Design review of a minibinder against Wolbachia guanylate kinase

The target is guanylate kinase, the enzyme that converts GMP to GDP, from the Wolbachia endosymbiont of Brugia malayi. The site spans helices, loops and strands, with hydrophobic residues such as Phe56, Leu66 and Phe89 among polar ones such as Glu62, Gln71 and Gln92.

Target sequence: MAVENEGVLLVLSSPSGAGKTTILERLLERSTNLVRSVSMTTRKPRPGEINGKDYFFVTKKEFHELCEAGQMLEYARVFENFYGIPKSFIEQNLSSGISVLLSIDWQGAFHLFELMREKVISVFILPPSMEELRLRLQKRNSDSASEIEHRLAEAQKEMSKRDKYDYVVINDDIDKSVEEISSILDKERLKRSGV

The binder has 94 residues and four helices, and starts out facing the target mainly through helices 2 and 3.

Starting sequence: MKKYKKFKFDKNKSLAEHLKEYDLSPNDPSDYLAIMFISLLLAAKNDKDRMAIAKIFARIAKRGIKATKGAHREGAKYLLKMAQDYINEERKRQ

Predicted complex (target, then binder):
């Protein structure tokens, strides 16, 4: 009987417009022993953001030092700012029986699969259809049909990566999607505890 | 308000044991910084890296004290004391 309370790393990926943010918020509200992984960033906090809750805000020098110490895994650069996953935070919470929720794109997810596959439960969230995705993208941007088609082609490329994920969830109804992902989490926690 | 207890890091204790000893909860957002600090100390490979982590967290705590109020400010003050305790004890050992 190994660890009955060992946590799992729940990784969520999706194309833009699939409803991932709302699903993530609902999961955190309803699930017990589930915390969001707090990404580390060098950008300055916006008004109302709380260090340690929204992001772990550091300087560029501090980011580099934490990466050199093996504590951080850089996964993105946005303009002049770096973003990282606090690998040690994830590992320590999992070993304490606390599951960790991480929202990340397929490139970051594949990197995590290579590093800690056995701890990861991965879910790719799909929109109900390409037409529905197109409609959602059009609401954000009312111009250029060619730009929308470019974004749809990029989304299609991202969705083609879903075969590497443990689960695929089609988000037509937010409540059903949240329930489905919650069920996946419960099932995987039970399976990994040896029950 | 949580009563401060002088921080004595023990690399041979688990995260859960540290959290219990210092009355820290992953369900309390004001404790997140302290929990992150301990998590990183436990994962560090050597004392040089632990010292670097402690110095970074002391600076983060000082910024947090200036930038926040209420429970989050108290959490930042708590973290500052923890980091300073670690730094001071480690310097004595050299």
């Amino acid at each position: 009987m190994a660890v009955e309370n060992e946590g799992v790393l729940l990784v969520l990926s999706s194309p833009s417009g699939a409803g991932k943010t709302t699903i993530l918020e609902r999961l955190l509200e309803r699930s017990t022993n589930l915390v969001r992984s707090v990404s580390m960033t060098t950008r300055k906090p916006r008004p109302g953001e709380i260090n340690g809750k929204d992001y772990f805000f550091v300087t560029k020098k501090e980011f580099h030092e934490l990466c050199e110490a093996g504590q951080m895994l850089e996964y993105a650069r946005v303009f002049e700012n770096f973003y990282g996953i606090p690998k040690s935070f994830i590992e320590q919470n999992l070993s304490s029986g606390i599951s960790v929720l991480l929202s990340i794109d397929w490139q970051g997810a594949f990197h995590l699969f290579e590093l800690m596959r056995e701890k990861v439960i991965s879910v790719f969230i799909l929109p109900p259809s390409m037409e529905e995705l197109r409609l959602r993208l059009q609401k954000r941007n009312s111009d250029s049909a060619s730009e929308i088609e470019h974004r749809l082609a990029e989304a299609q490329k991202e969705m083609s990566k879903r075969d590497k994920y443990d689960y695929v969830v089609i988000n037509d109804d937010i409540d059903k999607s949240v329930e489905e992902i919650s069920s996946i989490l419960d099932k995987e926690r039970l399976k990994r505890s040896g029950v | 308000m949580k009563k401060y207890k002088k921080f004595k890091f023990d690399k041979n204790k688990s995260l859960a044991e540290h959290l219990k000893e210092y009355d820290l909860s992953p369900n309390d957002p004001s404790d997140y910084l302290a929990i992150m600090f301990i998590s990183l100390l436990l994962a560090a490979k050597n004392d040089k890296d632990r010292m670097a982590i402690a110095k970074i967290f002391a600076r983060i705590a000082k910024r947090g004290i200036k930038a926040t109020k209420g429970a989050h400010r108290e959490g930042a003050k708590y973290l500052l004391k923890m980091a300073q305790d670690y730094i001071n004890e480690e310097r004595k050992r050299q």

Every structure and binding outcome described here comes from computational prediction, and none has been measured. Each round applies replacements to the incumbent, the best design so far, and is judged against it. Residues belong to the binder unless identified as the target's.

1. Alanine 58 to glycine in helix 3 and histidine 72 to glutamine in helix 4 leave computed binding about level. Position 58 has no consistent contact either way, and Gln72 rests against target Ile50 as the histidine does. That contact apparently does not require a ring. The starting design remains the incumbent.

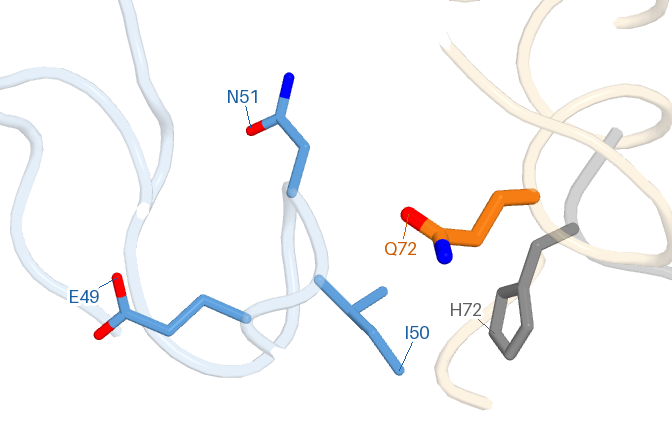
Histidine 72 to glutamine, with the old side chain in gray, the new one in orange, and target Glu49, Ile50 and Asn51 in blue. Dashes in these pictures mark polar contacts in a single prediction; a bond that most other predictions lack is treated as absent in the text.

2. With methionine 36 to phenylalanine in helix 2, plus aspartate 49 to isoleucine, isoleucine 53 to serine and arginine 63 to tyrosine in helix 3, the design ranks far lower. Phe36 and Ile49 keep their predecessors' partners, while Ser53 hydrogen-bonds to target Gln71 instead of packing against it. Tyr63 touches target Asn51 but gives up the arginine's salt bridge to target Glu62 and hydrogen bond to the backbone of target Phe57. Losing that charge pair is a plausible cost, though the four replacements cannot be separated. None is kept.

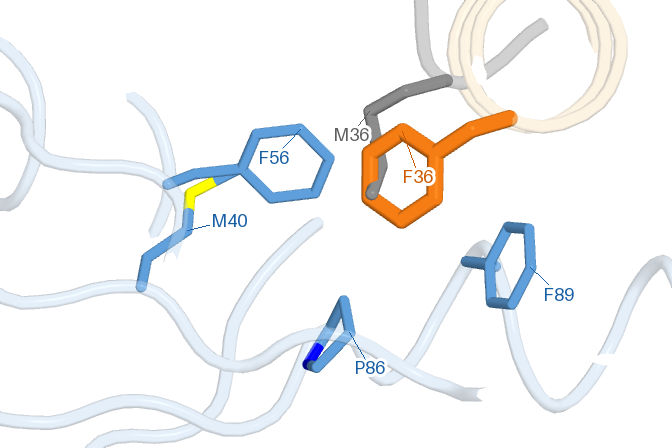
Methionine 36 to phenylalanine, with target Met40, Phe56, Pro86 and Phe89.

3. Leucine 15 to proline in helix 1 and tyrosine 32 to glutamate in helix 2 make the modelled interaction much weaker. In the incumbent, Leu15 lies against target Gln92, and Tyr32 against target Gly52 and Lys53. The variant cannot be placed reliably on the target and is dropped. Proline may disrupt the helix, and glutamate may be a poor substitute for an aromatic packing surface.

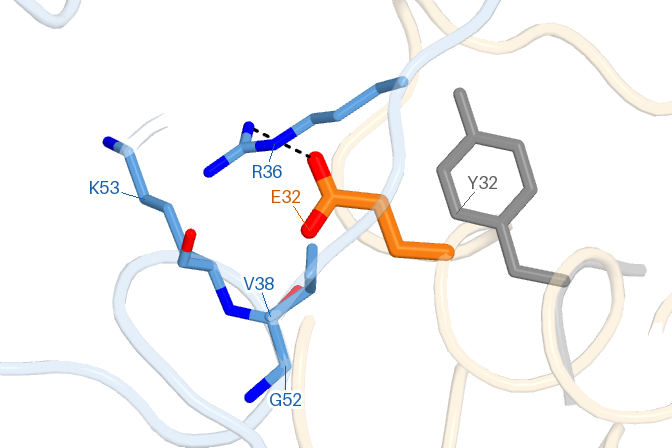
Tyrosine 32 to glutamate, with target Arg36, Val38, Gly52 and Lys53.

4. Isoleucine 56 to asparagine, isoleucine 60 to leucine and arginine 63 to tyrosine in helix 3 come with histidine 72 to isoleucine, and the variant scores far below the incumbent. Beforehand, Ile56 meets target Glu62, Glu65 and Leu66, and Ile60 meets target Phe56. The new arrangement is too uncertain for its contacts to be read. Helix 3 may suffer from losing both a hydrophobic side chain and the charge that pairs with target Glu62. The incumbent stands.

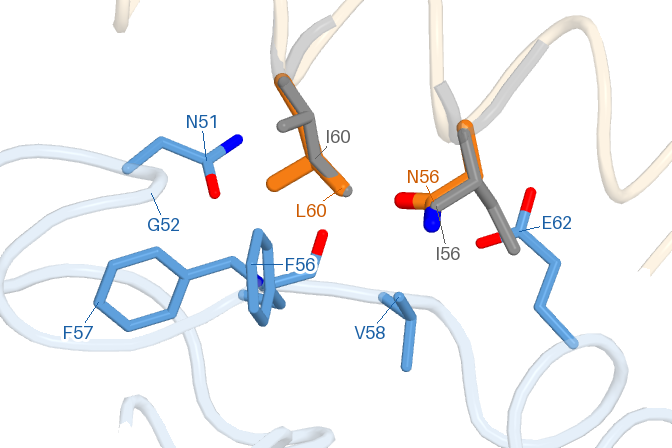
Isoleucine 60 to leucine and isoleucine 56 to asparagine, with the old binder overlaid on the new pose near target Asn51, Phe56 and Glu62.

5. After asparagine 27 to lysine, in the loop before helix 2, and glycine 64 to glutamate in helix 3, computed binding goes up. Neither original residue engages the target consistently. Lys27 now reaches target Thr32, and Glu64 both packs against and hydrogen-bonds to target Asn51, whose amide can donate to a carboxylate. Longer polar side chains seem to extend the interface onto these target loops, although either could carry the gain. Both enter the incumbent.

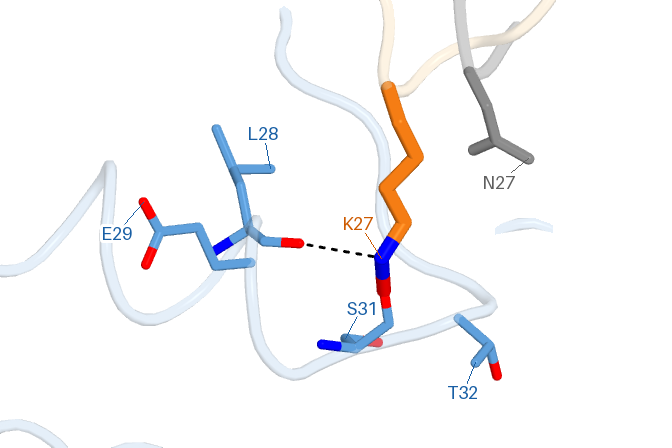
Asparagine 27 to lysine, with target Leu28, Glu29, Ser31 and Thr32.

6. The variant with isoleucine 56 to leucine and histidine 72 to valine ranks far lower. Leu56 keeps target Glu62 and Leu66 but loses target Glu65, and Val72 no longer holds the contact with target Ile50. Since glutamine preserves that contact in round 1, valine may simply be too short. Leucine's different branching may also fit position 56 poorly. Neither is retained.

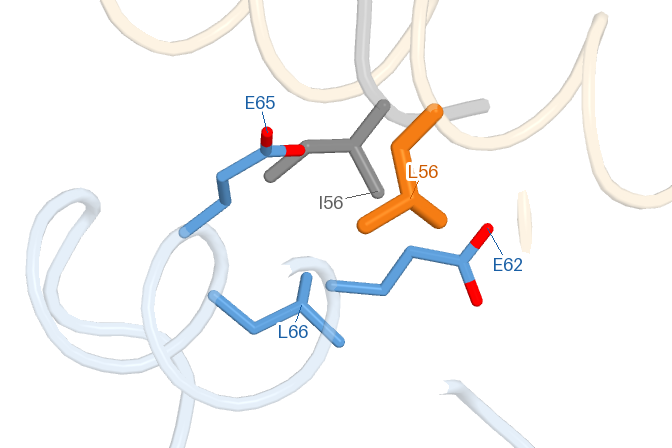
Isoleucine 56 to leucine, with target Glu62, Glu65 and Leu66.

7. Leucine 15 to histidine and alanine 44 to threonine, in the loop after helix 2, send computed binding sharply down. Leu15 sits against target Asn93 and Ile98 in this incumbent, whereas His15 meets target Gln92. Thr44 turns a glancing contact with target Gln71 into a hydrogen bond, but Ser39 and Leu40 both lose target Phe89. The lost nonpolar packing may outweigh the new polar contacts, and the pair is set aside.

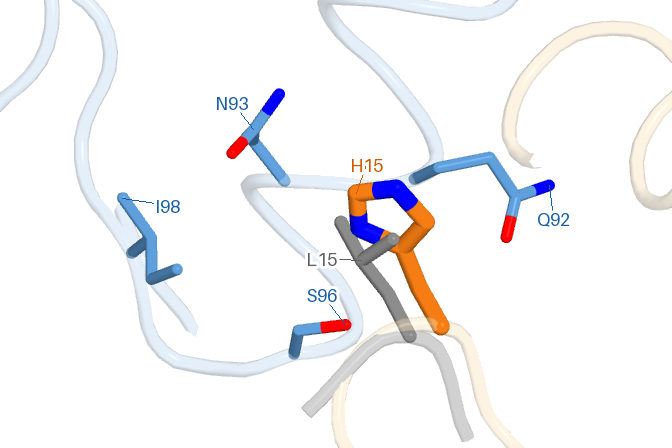
Leucine 15 to histidine, with target Gln92, Asn93, Ser96 and Ile98.

8. With leucine 33 to methionine in helix 2 and isoleucine 60 to histidine, the modelled interaction gets much weaker. Met33 keeps target Phe56 but loses target Asn51. His60 trades packing against target Phe56 for hydrogen bonds to target Asn51 and the backbone of target Phe57. The binder's own Phe57 also leaves target Phe56, suggesting that hydrogen bonds compensate poorly for uncovering this ring. The incumbent is unchanged.

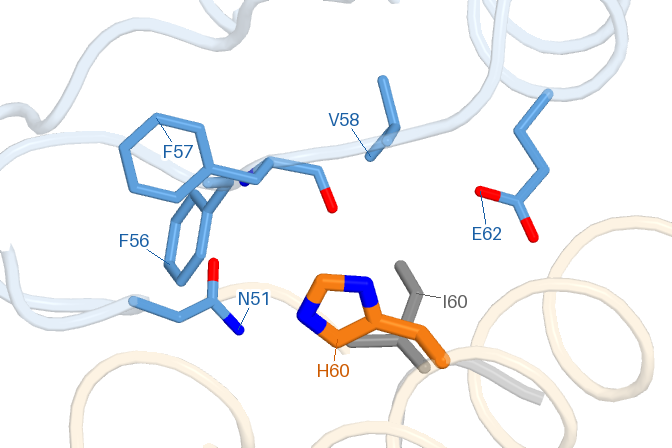
Isoleucine 60 to histidine, with target Asn51, Phe56 and Phe57.

9. Lysine 45 to aspartate, in the loop after helix 2, and asparagine 88 to aspartate in helix 4 give a design that scores below the incumbent. Neither position has a stable target contact before or after, so direct contacts do not explain the result. Elsewhere, Met36 and Ser39 lose target Phe89, perhaps an indirect effect of the added negative charge. Both replacements are dropped.

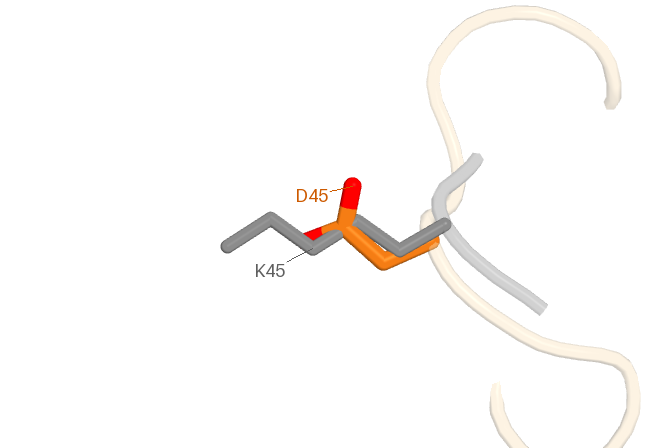
Lysine 45 to aspartate, with no target residue near enough to be drawn.

10. Given alanine 16 to arginine in helix 1 and proline 26 to isoleucine in the following loop, the design ranks slightly higher. Where Ala16 has no regular partner, Arg16 hydrogen-bonds to target Asn33 and the backbones of target Ser96 and Gly97, and lies along target Ser96 and Ile98. Ile26 keeps the proline's contact with target Val35 and adds target Asn33 and Ile98. A long hydrogen-bond donor and a branched hydrophobe plausibly suit this mixed patch, though the benefit is small. Both are carried forward.

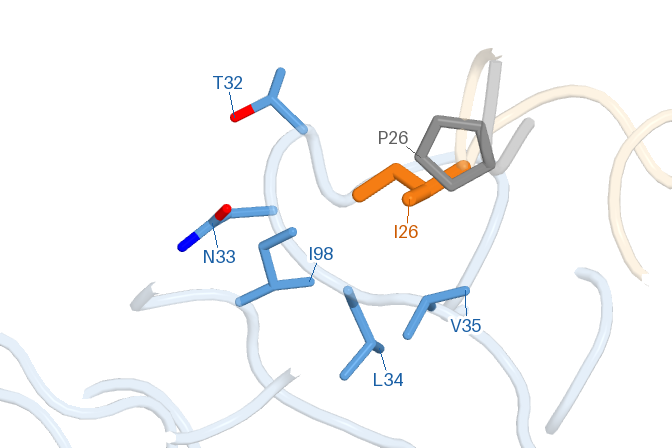
Proline 26 to isoleucine, with target Asn33, Val35 and Ile98.

11. This round combines leucine 15 to glutamate, leucine 33 to tyrosine, leucine 40 to methionine in helix 2 and isoleucine 53 to leucine, and computed binding goes far down. Position 15 shifts from target Asn93 to target Gln92, and neighbouring Arg16 loses the hydrogen bonds gained in round 10. Tyr33 adds a hydrogen bond to target Asn51. Binder Met40 exchanges target Met72 and Ser88 for target Met40 and Leu66, while Leu53 only grazes target Gln71, against which isoleucine packs. Disturbance of helix 1 is one possible cause among several. Nothing is kept.

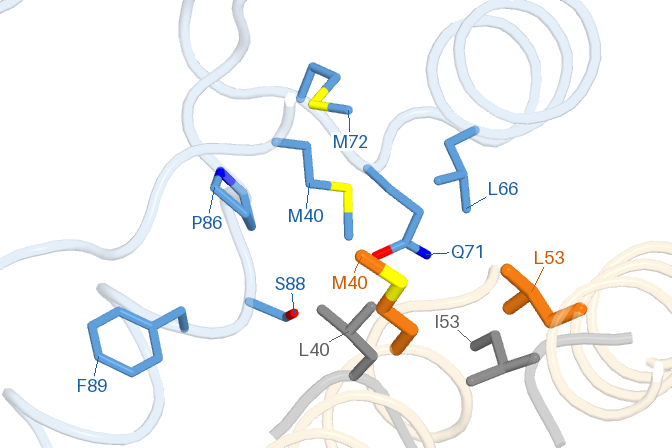
Leucine 40 to methionine and isoleucine 53 to leucine, with target Met40, Leu66, Gln71 and Ser88.

12. Lysine 27 to leucine and isoleucine 60 to tyrosine leave the modelled interaction far weaker. In this incumbent Lys27 hydrogen-bonds to the backbones of target Leu28, Glu29 and Ser31. Leucine's side chain cannot do so and merely brushes target Val35. Tyr60 retains target Phe56 and bonds to target Asn51, but Leu33 loses its contact with that asparagine, which suggests crowding. Either replacement could be responsible, and neither goes forward.

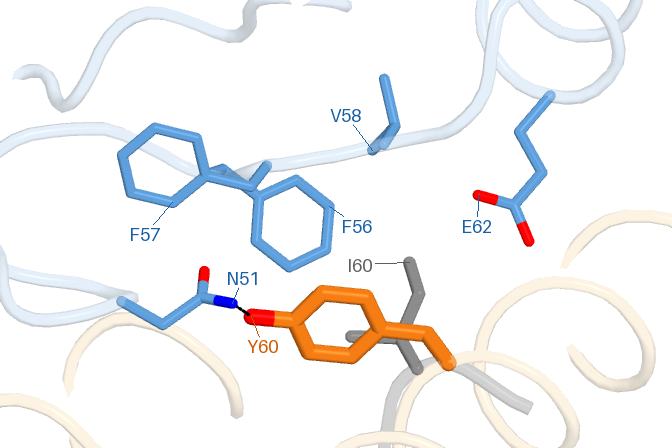
Isoleucine 60 to tyrosine, with target Asn51, Phe56 and Phe57.

13. With tyrosine 32 to methionine and alanine 43 to glycine in helix 2, plus isoleucine 56 to valine and isoleucine 60 to valine, the design scores above the incumbent. Met32 keeps target Gly52 and exchanges target Lys53 for target Phe89, a natural partner for a flexible, sulfur-containing side chain. Gly43 only skims target Ser88 and Gln92, which the alanine packs against. Both valines preserve the isoleucines' partners with less bulk and the same beta branching. The gain may come from Met32 or from an easier fit of helix 3, but no variant isolates either. All four join the incumbent.

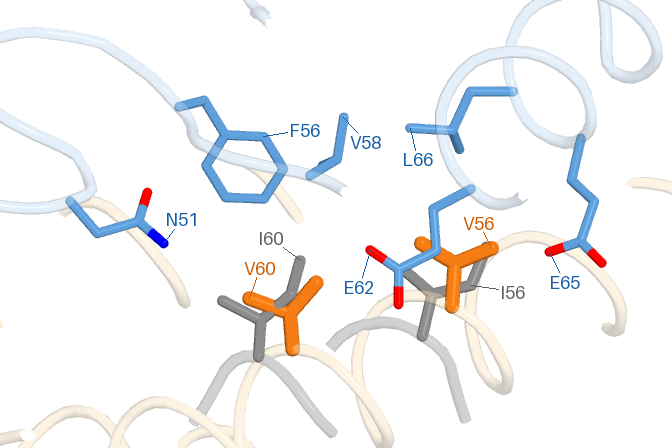
Isoleucine 56 to valine and isoleucine 60 to valine, with target Phe56, Glu62, Glu65 and Leu66.

14. After leucine 40 to tyrosine and arginine 93 to lysine, the latter in helix 4, the design ranks about the same. Tyr40 keeps target Gln71, loses target Ser88 and reaches target Met40, Phe56, Leu66 and Pro86. Position 93 has no lasting contact in either form. Met36 meanwhile loses target Pro86, so the ring may partly redistribute packing rather than add to it. The incumbent stays.

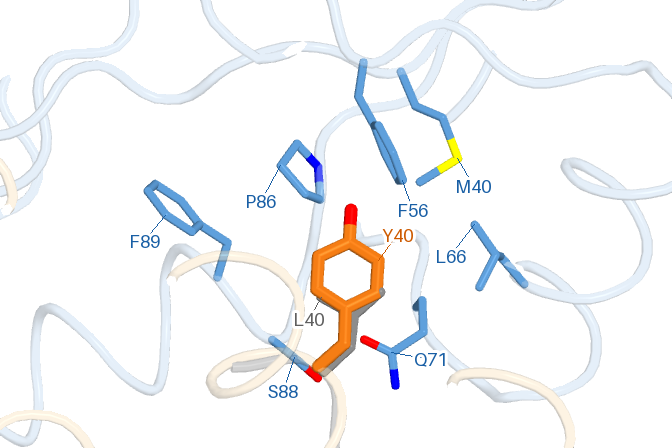
Leucine 40 to tyrosine, with target Met40, Phe56, Leu66, Gln71 and Pro86.

The best design overall is that of round 13, which ranks far higher than the start and has a confidently predicted interface. It differs from the start by Arg16, Ile26, Lys27, Met32, Gly43, Val56, Val60 and Glu64.

Final sequence: MKKYKKFKFDKNKSLREHLKEYDLSIKDPSDMLAIMFISLLLGAKNDKDRMAIAKVFARVAKREIKATKGAHREGAKYLLKMAQDYINEERKRQ

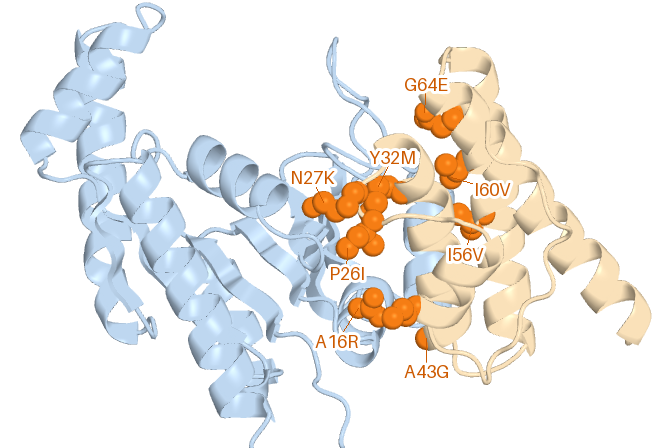
The whole final complex, with the target in pale blue, the binder in pale orange and the side chains that differ from the start as orange spheres.

The predictions favor a hydrophobic centre built from moderately sized side chains. Binder Leu33, Met36, Phe57 and Val60 cover target Phe56, while Met32, Met36 and Ser39 meet target Phe89. Leu40 and Ile53 lie against target Gln71, and position 40 also appears to accept tyrosine. Valine or isoleucine is preferred at 56 and 60. To one side, nonpolar Leu15 meets target Gln92 and Asn93, and Ile26 covers target Val35 and Ile98.

Around this centre, the predictions favor long polar side chains: Arg16 and Lys27 for the target's backbone, Arg59 and Arg63 for target Glu62, Glu64 for target Asn51, and histidine or glutamine at 72 for target Ile50. They disfavor designs with proline or polar residues at 15, leucine at 27, glutamate at 32, leucine or asparagine at 56, rings at 60, tyrosine at 63, or aspartates at 45 and 88. Because every round changes several residues together, each of these preferences is an inference about combinations and would need a single replacement to confirm it.